# Shaping a nanobody against the toxin RelE

A phenylalanine sits on a helix of the addiction module toxin RelE, from the Parcubacteria group, in a site that mixes hydrophobic and charged side chains. RelE is our target, and the binder is a nanobody.

The target sequence is: MYIIKESKKFRKSTRKYLRSGRIERENIESIVRILAIGGKLESKHKDHELKGRLQGVRECHMESDLLLLYQMDEENRTLLLINIGSHSELFK

The starting nanobody is: QVQLQESGGGLVQAGGSLRLSCTTSGLTSSNYTMSWFRQAPGEEREFVGAIKRSSGSTDYADSVKGRFTISRDNAKNTFYLQMNSLKTEDTAVYYCAALVLGRPLFSGSRVYWGQGTQVTVSS

Predicted starting complex, target first:
């Protein structure tokens, strides 16, 4: 069983995009239910681990050119939702 | 306390059909999504499809669209995966899993899954 946690940044960004209609809750939920069981995302999401200072953080593509940043802690069975945003917003 | 039990797996020839069942107990909320996953030896778990318990709304992986159908019987606390036009690459252990969403977005969500049922598609 995985426990799902979310950062304050994730909450703020997600509420912003939901309110504007750029994403729907189902867009995020469909990815989260796969990640929460340690499942493989389909290739269209281009899921991969980041390098350098963000090592251990993973990135996948959502609809509307948005990215989800997340981290899996296998030892504690935790999925941490870090943030969502465009490339420029996340990687200035 | 929460139990998910898959049944209906077995050996079937390519082109054939099979129906899997997932019976639930201990889920006190009706606000959850039931998903089917599969895992072949040496591979990662693959999403197959999902159904929202309350609305019956479904979603499917591209690899199974048009061949697999998910349904539910809320009175029996049972979910079904109807698999048609089976291919050898559908061979896997199939799992059902319940995602019970927390608030405000996903914090406090819980995922439960069953033991799995083997599906083997022979040529």
């Amino acid at each position: 069983m995985y426990i799902i946690k979310e950062s304050k940044k994730f909450r703020k960004s997600t509420r912003k995009y939901l309110r504007s209609g750029r994403i729907e809750r189902e867009n995020i939920e469909s990815i989260v239910r796969i990640l929460a069981i340690g499942g493989k995302l389909e290739s269209k999401h281009k899921d991969h681990e980041l390098k350098g200072r963000l090592q251990g953080v993973r990135e996948c593509h959502m609809e509307s050119d948005l990215l989800l940043l997340y981290q899996m802690d296998e030892e504690n069975r935790t999925l941490l939702l870090i943030n969502i945003g465009s490339h420029s917003e996340l990687f200035k | 306390q929460v139990q998910l039990q898959e049944s209906g797996g077995g050996l079937v020839q390519a082109g054939g059909s099979l129906r899997l069942s997932c019976t639930t107990s201990g889920l006190t909320s009706s606000n959850y999504t039931m998903s089917w996953f599969r895992q072949a030896p040496g591979e990662e778990r693959e999403f197959v499809g999902a159904i929202k318990r309350s609305s019956g709304s479904t979603d499917y992986a591209d690899s199974v669209k048009g061949r697999f159908t998910i349904s539910r019987d809320n009175a029996k606390n049972t979910f079904y995966l109807q698999m048609n036009s089976l291919k050898t690459e559908d061979t896997a252990v199939y799992y059902c899993a319940a995602l019970v969403l927390g608030r405000p977005l996903f914090s406090g969500s819980r995922v439960y899954w069953g033991q799995g049922t083997q599906v083997t598609v022979s040529s």

All structures here are computed models, and every binding outcome is a prediction drawn from them, not a measurement. Residues are numbered sequentially along each chain, without an antibody numbering scheme. Each design is built from and compared with the best so far, called the reference.

## Lysine 52 to asparagine, serine 109 to phenylalanine

Do these substitutions loosen the binder's hold on the target? Yes, the predicted hold is far weaker. In the reference, CDR2's Lys52 forms salt bridges with target Glu26 and Glu29, and CDR3's Ser109 rests against target Ile4. The variant cannot be placed reliably, so contacts cannot show which substitution is responsible. Neither is kept.

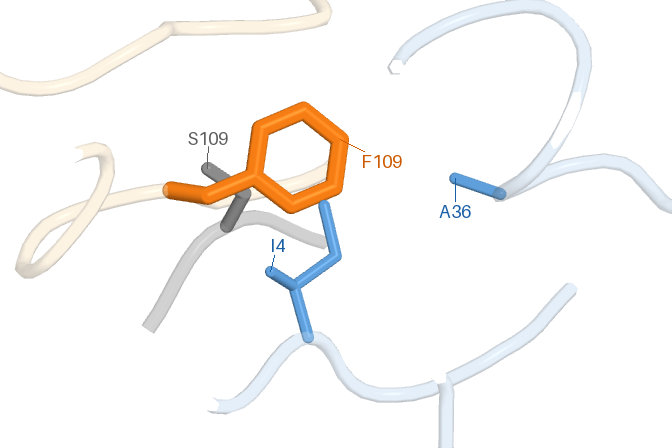
Serine 109 to phenylalanine near target Ile4 and Ala36, with the old side chain gray, the new one orange and target residues blue. Throughout, dashed lines are the polar contacts of just the one model drawn; a bond that most other predictions lack is treated as absent in the text.

## Arginine 110 to phenylalanine

Does this substitution weaken or strengthen the association? It does neither appreciably in the prediction. CDR3's Arg110 lies against target Met1, whereas phenylalanine only grazes target Tyr2. Binder Ser109 gains a backbone hydrogen bond with target Ile4, while binder Asp62 loses one to target Glu42. These changes may offset each other, and the reference stands.

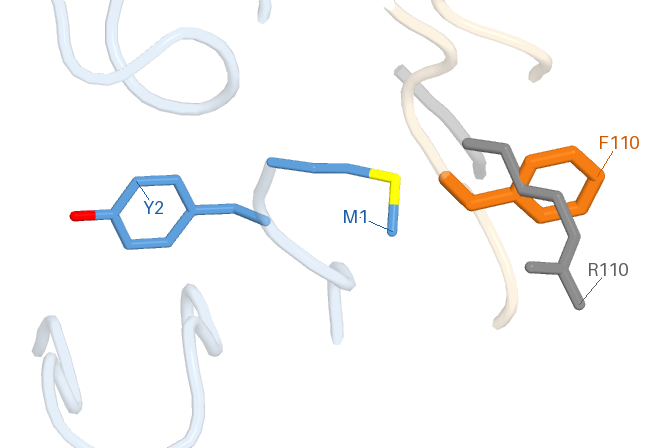
Arginine 110 to phenylalanine beside target Met1 and Tyr2.

## Phenylalanine 106 to tryptophan, tyrosine 112 to phenylalanine

Should this design count as a gain in binding? Yes, it gains predicted binding and becomes the reference.

In CDR3, Trp106 keeps the backbone hydrogen bond to target Glu6 and the packing against target Phe10, Ile28 and Glu29, while trading target Val32 and Leu81 for Arg25. Binder Phe112 meets target Met1, as tyrosine did. Again, binder Ser109 gains its backbone bond and Asp62 loses its own. The larger ring may fill this partly hydrophobic pocket better, but neither substitution can be credited alone.

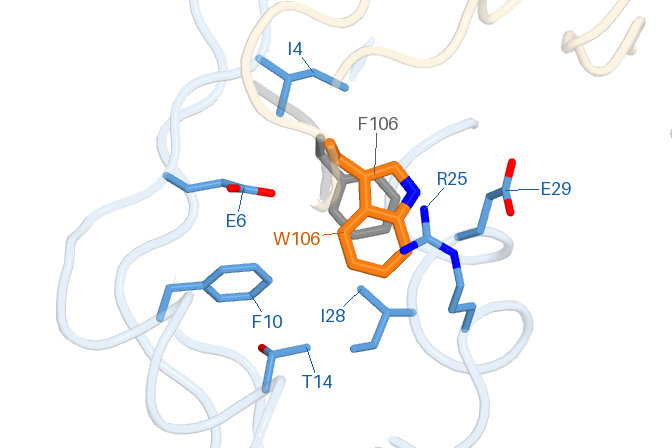
Phenylalanine 106 to tryptophan among target Glu6, Phe10, Arg25, Ile28 and Glu29.

## Aspartate 59 to leucine, leucine 99 to tyrosine

Does this pair bring stronger binding than the reference? No, predicted binding weakens, and both are dropped.

In CDR2, Leu59 touches target Ile34 but gives up aspartate's salt bridge with target Arg33. In CDR3, Tyr99 leaves that arginine for target Met1, Ile4, Ala36 and the backbone of Tyr2. Binder Ala50 also loses contact with the arginine, and binder Lys52 loses its bridge to target Glu29. The new contacts apparently do not repay the lost charge pairs.

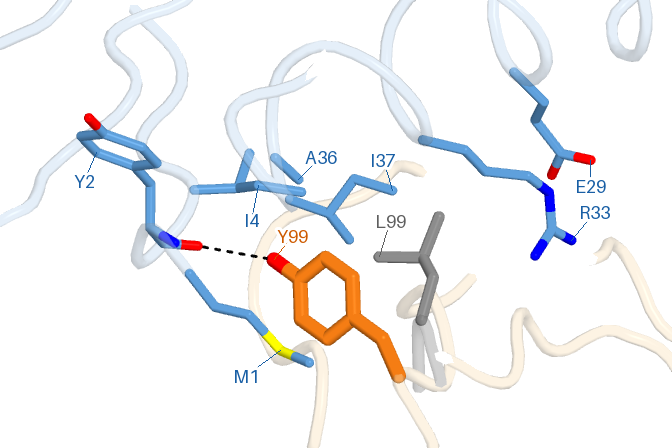
Leucine 99 to tyrosine with target Met1, Tyr2, Ile4, Arg33 and Ala36.

## Alanine 97 to glycine, serine 109 to glycine

What do these CDR3 substitutions do to binding? They impair it in the model and are not kept. Binder position 97 loses its faint contact with target Ile37. Binder Gly109 keeps the backbone hydrogen bond with target Ile4 but loses the packing. Two glycines may also make the loop more flexible and costlier to order.

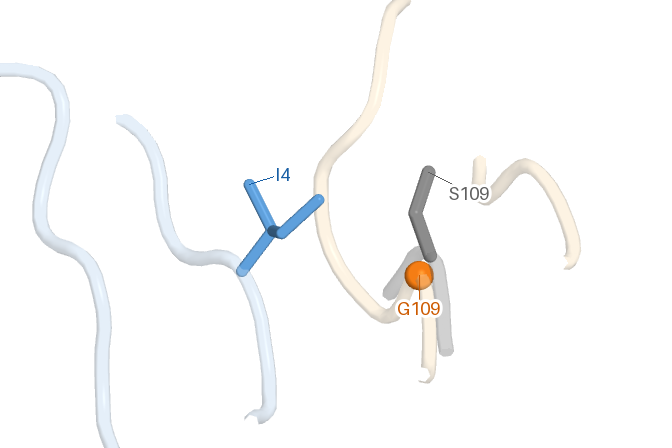
Serine 109 to glycine beside target Ile4.

## Glycine 108 to arginine

It is a basic question, but what does this substitution do to affinity? It sharply reduces predicted affinity, so glycine stays. CDR3's Gly108 and Ser109 both hydrogen-bond, backbone to backbone, with Ile4 on a target strand. Arginine only brushes that residue, both bonds disappear, and binder Trp113 leaves target Met1. Close pairing here probably depends on glycine's small size or backbone freedom.

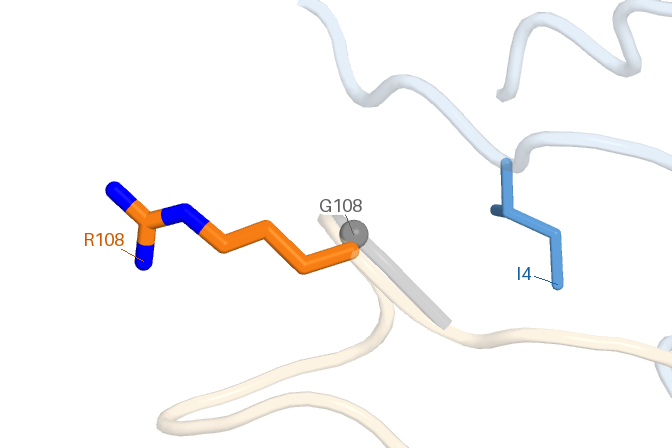
Glycine 108 to arginine beside target Ile4.

## Leucine 99 to arginine, serine 109 to threonine

If I may ask, does this pair reduce the binder's hold? Yes, the predicted hold is reduced, and the reference stands.

The nanobody settles into a different pose. Its Arg99 lies away from target Arg33, forming a salt bridge with target Glu24 and hydrogen bonds to the target backbone at Leu18 and Arg19. Binder Thr109 makes no lasting contact. These new bonds seem a poor exchange for the original fit.

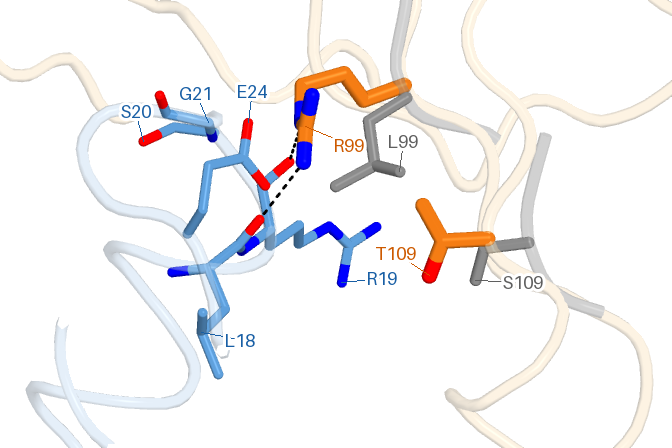
Leucine 99 to arginine and serine 109 to threonine, with the old binder laid onto the new pose near target Leu18, Arg19 and Glu24.

## Serine 107 to aspartate

Does this CDR3 substitution weaken or strengthen the association? It strengthens the predicted association and is carried forward.

Binder Asp107 keeps serine's packing and backbone hydrogen bond with target Glu6, and adds a bond to that residue's backbone. Binder Trp106 also gains a hydrogen bond to target Glu29. Two negative charges now lie close together, but the added bonds appear to outweigh their repulsion.

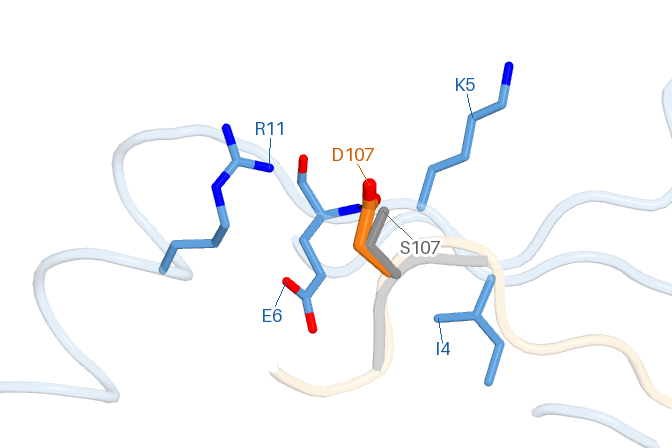
Serine 107 to aspartate with target Ile4, Lys5, Glu6 and Arg11.

## Leucine 99 to glutamate, serine 109 to threonine

Should this pair be considered a gain in binding? No, it loses a great deal of predicted binding and is discarded. Binder Leu99 leans on target Arg33, and binder Ser109 pairs with target Ile4. Glutamate might seem a natural partner for that arginine, but no dependable complex emerges, so contacts cannot explain the loss.

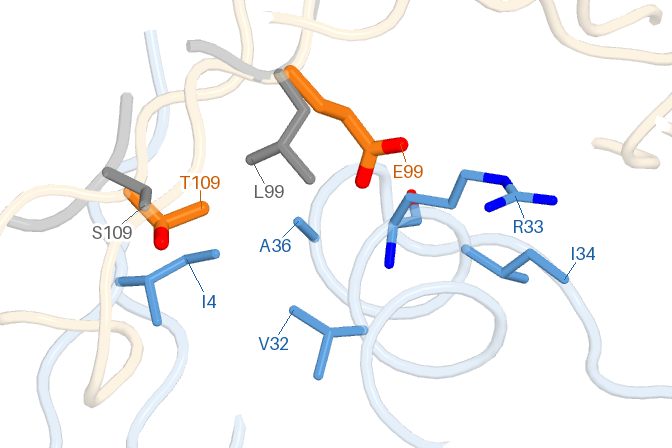
Leucine 99 to glutamate and serine 109 to threonine, laid onto the earlier pose near target Ile4, Arg33 and Ala36.

## Alanine 50 to valine

Does this substitution bring stronger binding than the reference? No, modeled binding weakens, and alanine stays. Both side chains touch target Arg33 from CDR2. With valine, however, binder Asp59 loses its salt bridge to that arginine, and binder Lys52 and Trp106 lose their bonds to target Glu29. The extra bulk may push this polar network out of alignment.

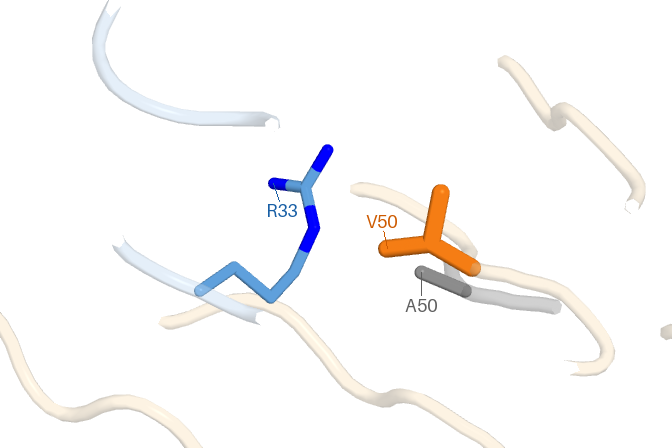
Alanine 50 to valine beside target Arg33.

## Leucine 105 to valine

What does this substitution do to binding? It severely impairs predicted binding and is dropped. CDR3's Leu105 nestles against target Glu6, Arg11 and Thr14, and its backbone hydrogen-bonds to target Arg25. Valine only skims the surface, while binder Trp106 loses its packing against target Arg25 and its bond to Glu29. Shorter and branched nearer the backbone, valine probably lacks the reach.

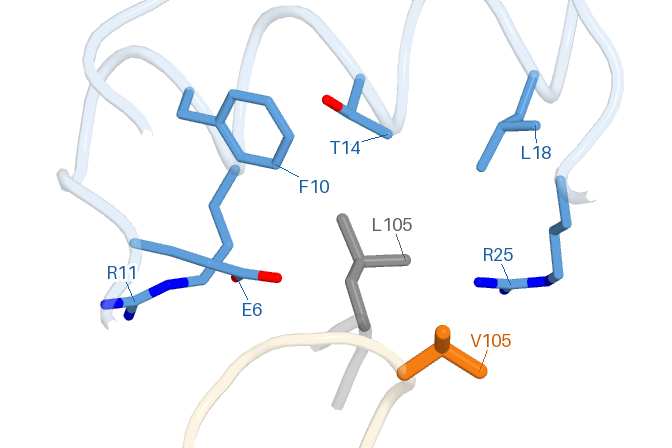
Leucine 105 to valine among target Glu6, Arg11, Thr14 and Arg25.

## Leucine 101 to tyrosine, proline 104 to glutamate

Put simply, what do these CDR3 substitutions do to affinity? They raise predicted affinity, and both enter the reference.

Where binder Leu101 hardly reaches target Glu29, tyrosine lies against it and forms a hydrogen bond. Binder Glu104 exchanges proline's packing against target Arg11 for a salt bridge with target Arg15. Each gives a charged target residue a complementary partner, though their separate contributions are unknown.

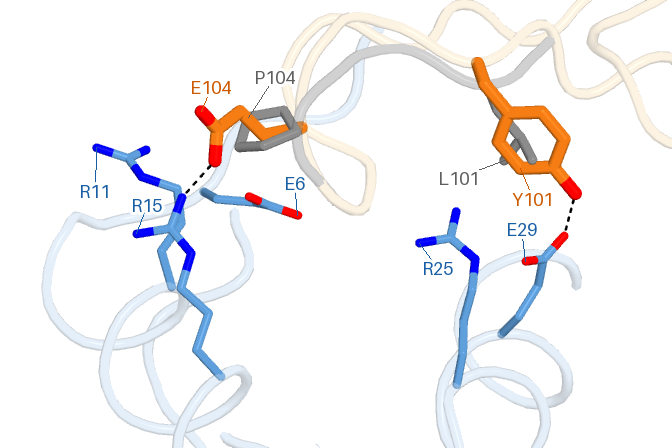
Leucine 101 to tyrosine and proline 104 to glutamate with target Arg11, Arg15 and Glu29.

## Tyrosine 101 to asparagine, aspartate 107 to asparagine

Do these substitutions reduce the binder's hold? Yes, the computed hold is weaker, and neither is kept. Binder Asn101 only grazes target Arg25 and Glu29, and binder Trp106 loses its bond to that glutamate. Binder Asn107 preserves the bonds with target Glu6 without the repulsion. The contacts thus point toward position 101, although the pair cannot prove it.

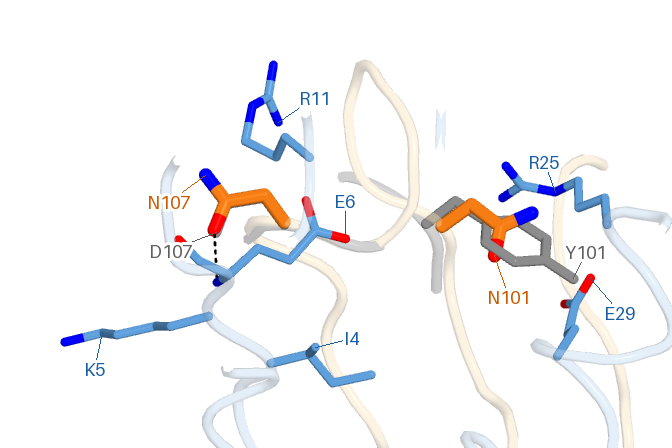
Tyrosine 101 to asparagine and aspartate 107 to asparagine with target Glu6, Arg25 and Glu29.

## Serine 109 to asparagine

Does this substitution weaken or strengthen the association? It greatly weakens the predicted association, so serine stays. Binder Asn109 keeps both the backbone bond and the packing with target Ile4. Target Glu29 loses its hydrogen bond from binder Trp106 but gains one from binder Thr33. These modest changes do not explain so large a loss.

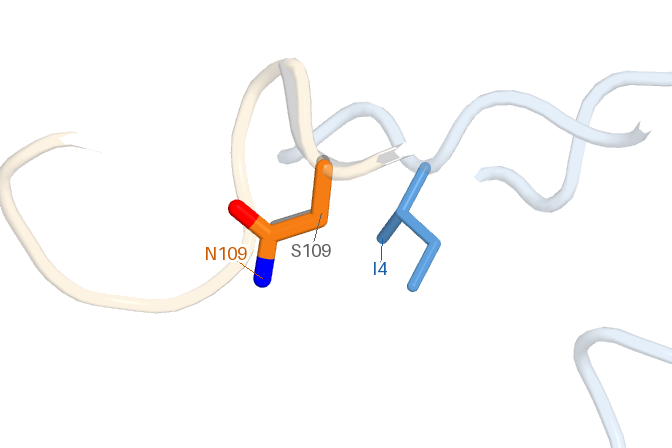
Serine 109 to asparagine beside target Ile4.

## Leucine 105 to phenylalanine

Should this design count as a gain in binding? No, predicted binding is about the same, and leucine stays. Binder Phe105 retains the contacts with target Arg11, Thr14 and Arg25, reaches Arg15 and Leu18, and trades packing against Glu6 for a backbone hydrogen bond. Taken with valine, this suggests that leucine's reach is enough and more bulk adds little.

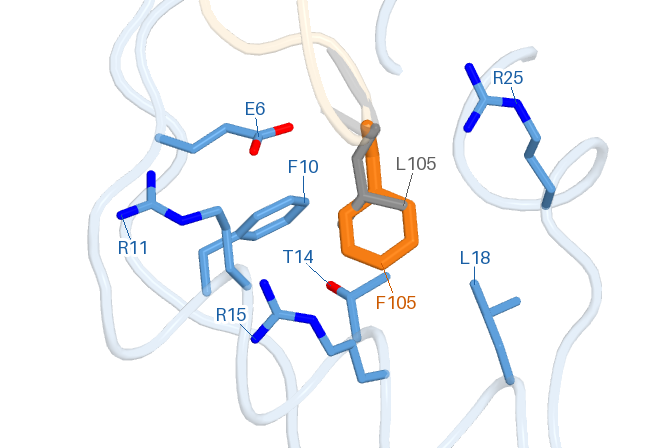
Leucine 105 to phenylalanine among target Arg11, Thr14, Arg15 and Leu18.

## Serine 109 to leucine, phenylalanine 112 to valine

Does this pair bring stronger binding than the reference? No, predicted binding is far weaker, and both are dropped.

Binder Leu109 touches target Ile4 without the backbone bond, and binder Val112 loses target Met1. Farther away, the binder's framework Arg45 loses hydrogen bonds to target Ile37 and Lys40, and binder Lys52 loses its bridge to target Glu26. Despite some new contacts elsewhere, such scattered losses suggest that the whole nanobody sits less snugly.

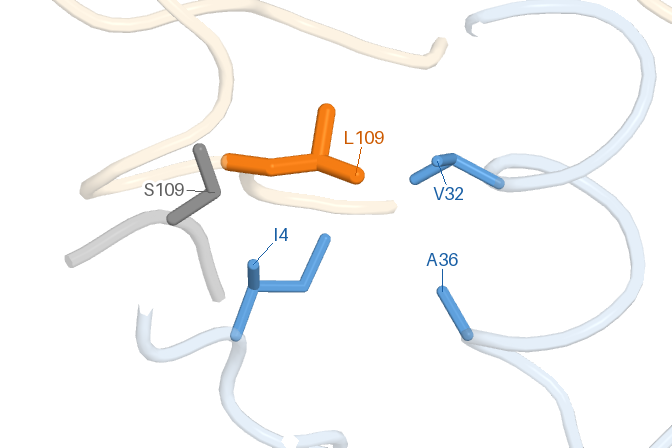
Serine 109 to leucine with target Ile4, Val32 and Ala36.

## What this target wants from a binder

The best design, predicted to bind far better than the start, carries leucine 101 to tyrosine, proline 104 to glutamate, phenylalanine 106 to tryptophan, serine 107 to aspartate and tyrosine 112 to phenylalanine.

Its sequence is: QVQLQESGGGLVQAGGSLRLSCTTSGLTSSNYTMSWFRQAPGEEREFVGAIKRSSGSTDYADSVKGRFTISRDNAKNTFYLQMNSLKTEDTAVYYCAALVYGRELWDGSRVFWGQGTQVTVSS

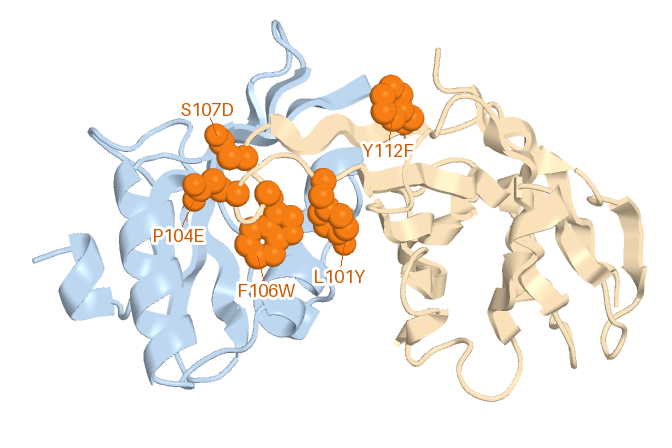
The final complex, with the target pale blue, the binder pale orange and side chains that differ from the start as orange spheres.

The predictions favor a CDR3 that sets a large aromatic, Trp106, against target Phe10 and Ile28, with leucine or phenylalanine beside it at 105. The loop then follows the target's strand: binder Asp107 bonds with target Glu6, the small Gly108 and Ser109 pair with target Ile4, and an aromatic at 112 covers target Met1.

On the target's helices, the models favor complementary polar partners: binder Tyr101 for Glu29, Glu104 for Arg15, Lys52 for Glu26 and Glu29, and Asp59 for Arg33. The binder's framework aromatics Phe37, Phe47 and Trp113 cover target Ile34 and Ile37, though no design varies them.

The predictions disfavor valine at binder positions 50 and 105, arginine at 108 and asparagine at 109. Other replacements of Ser109, and all those of Leu99, also fare poorly, but only appear alongside a second substitution. Overall, the models favor adding contacts while leaving the strand pairing and existing salt bridges intact.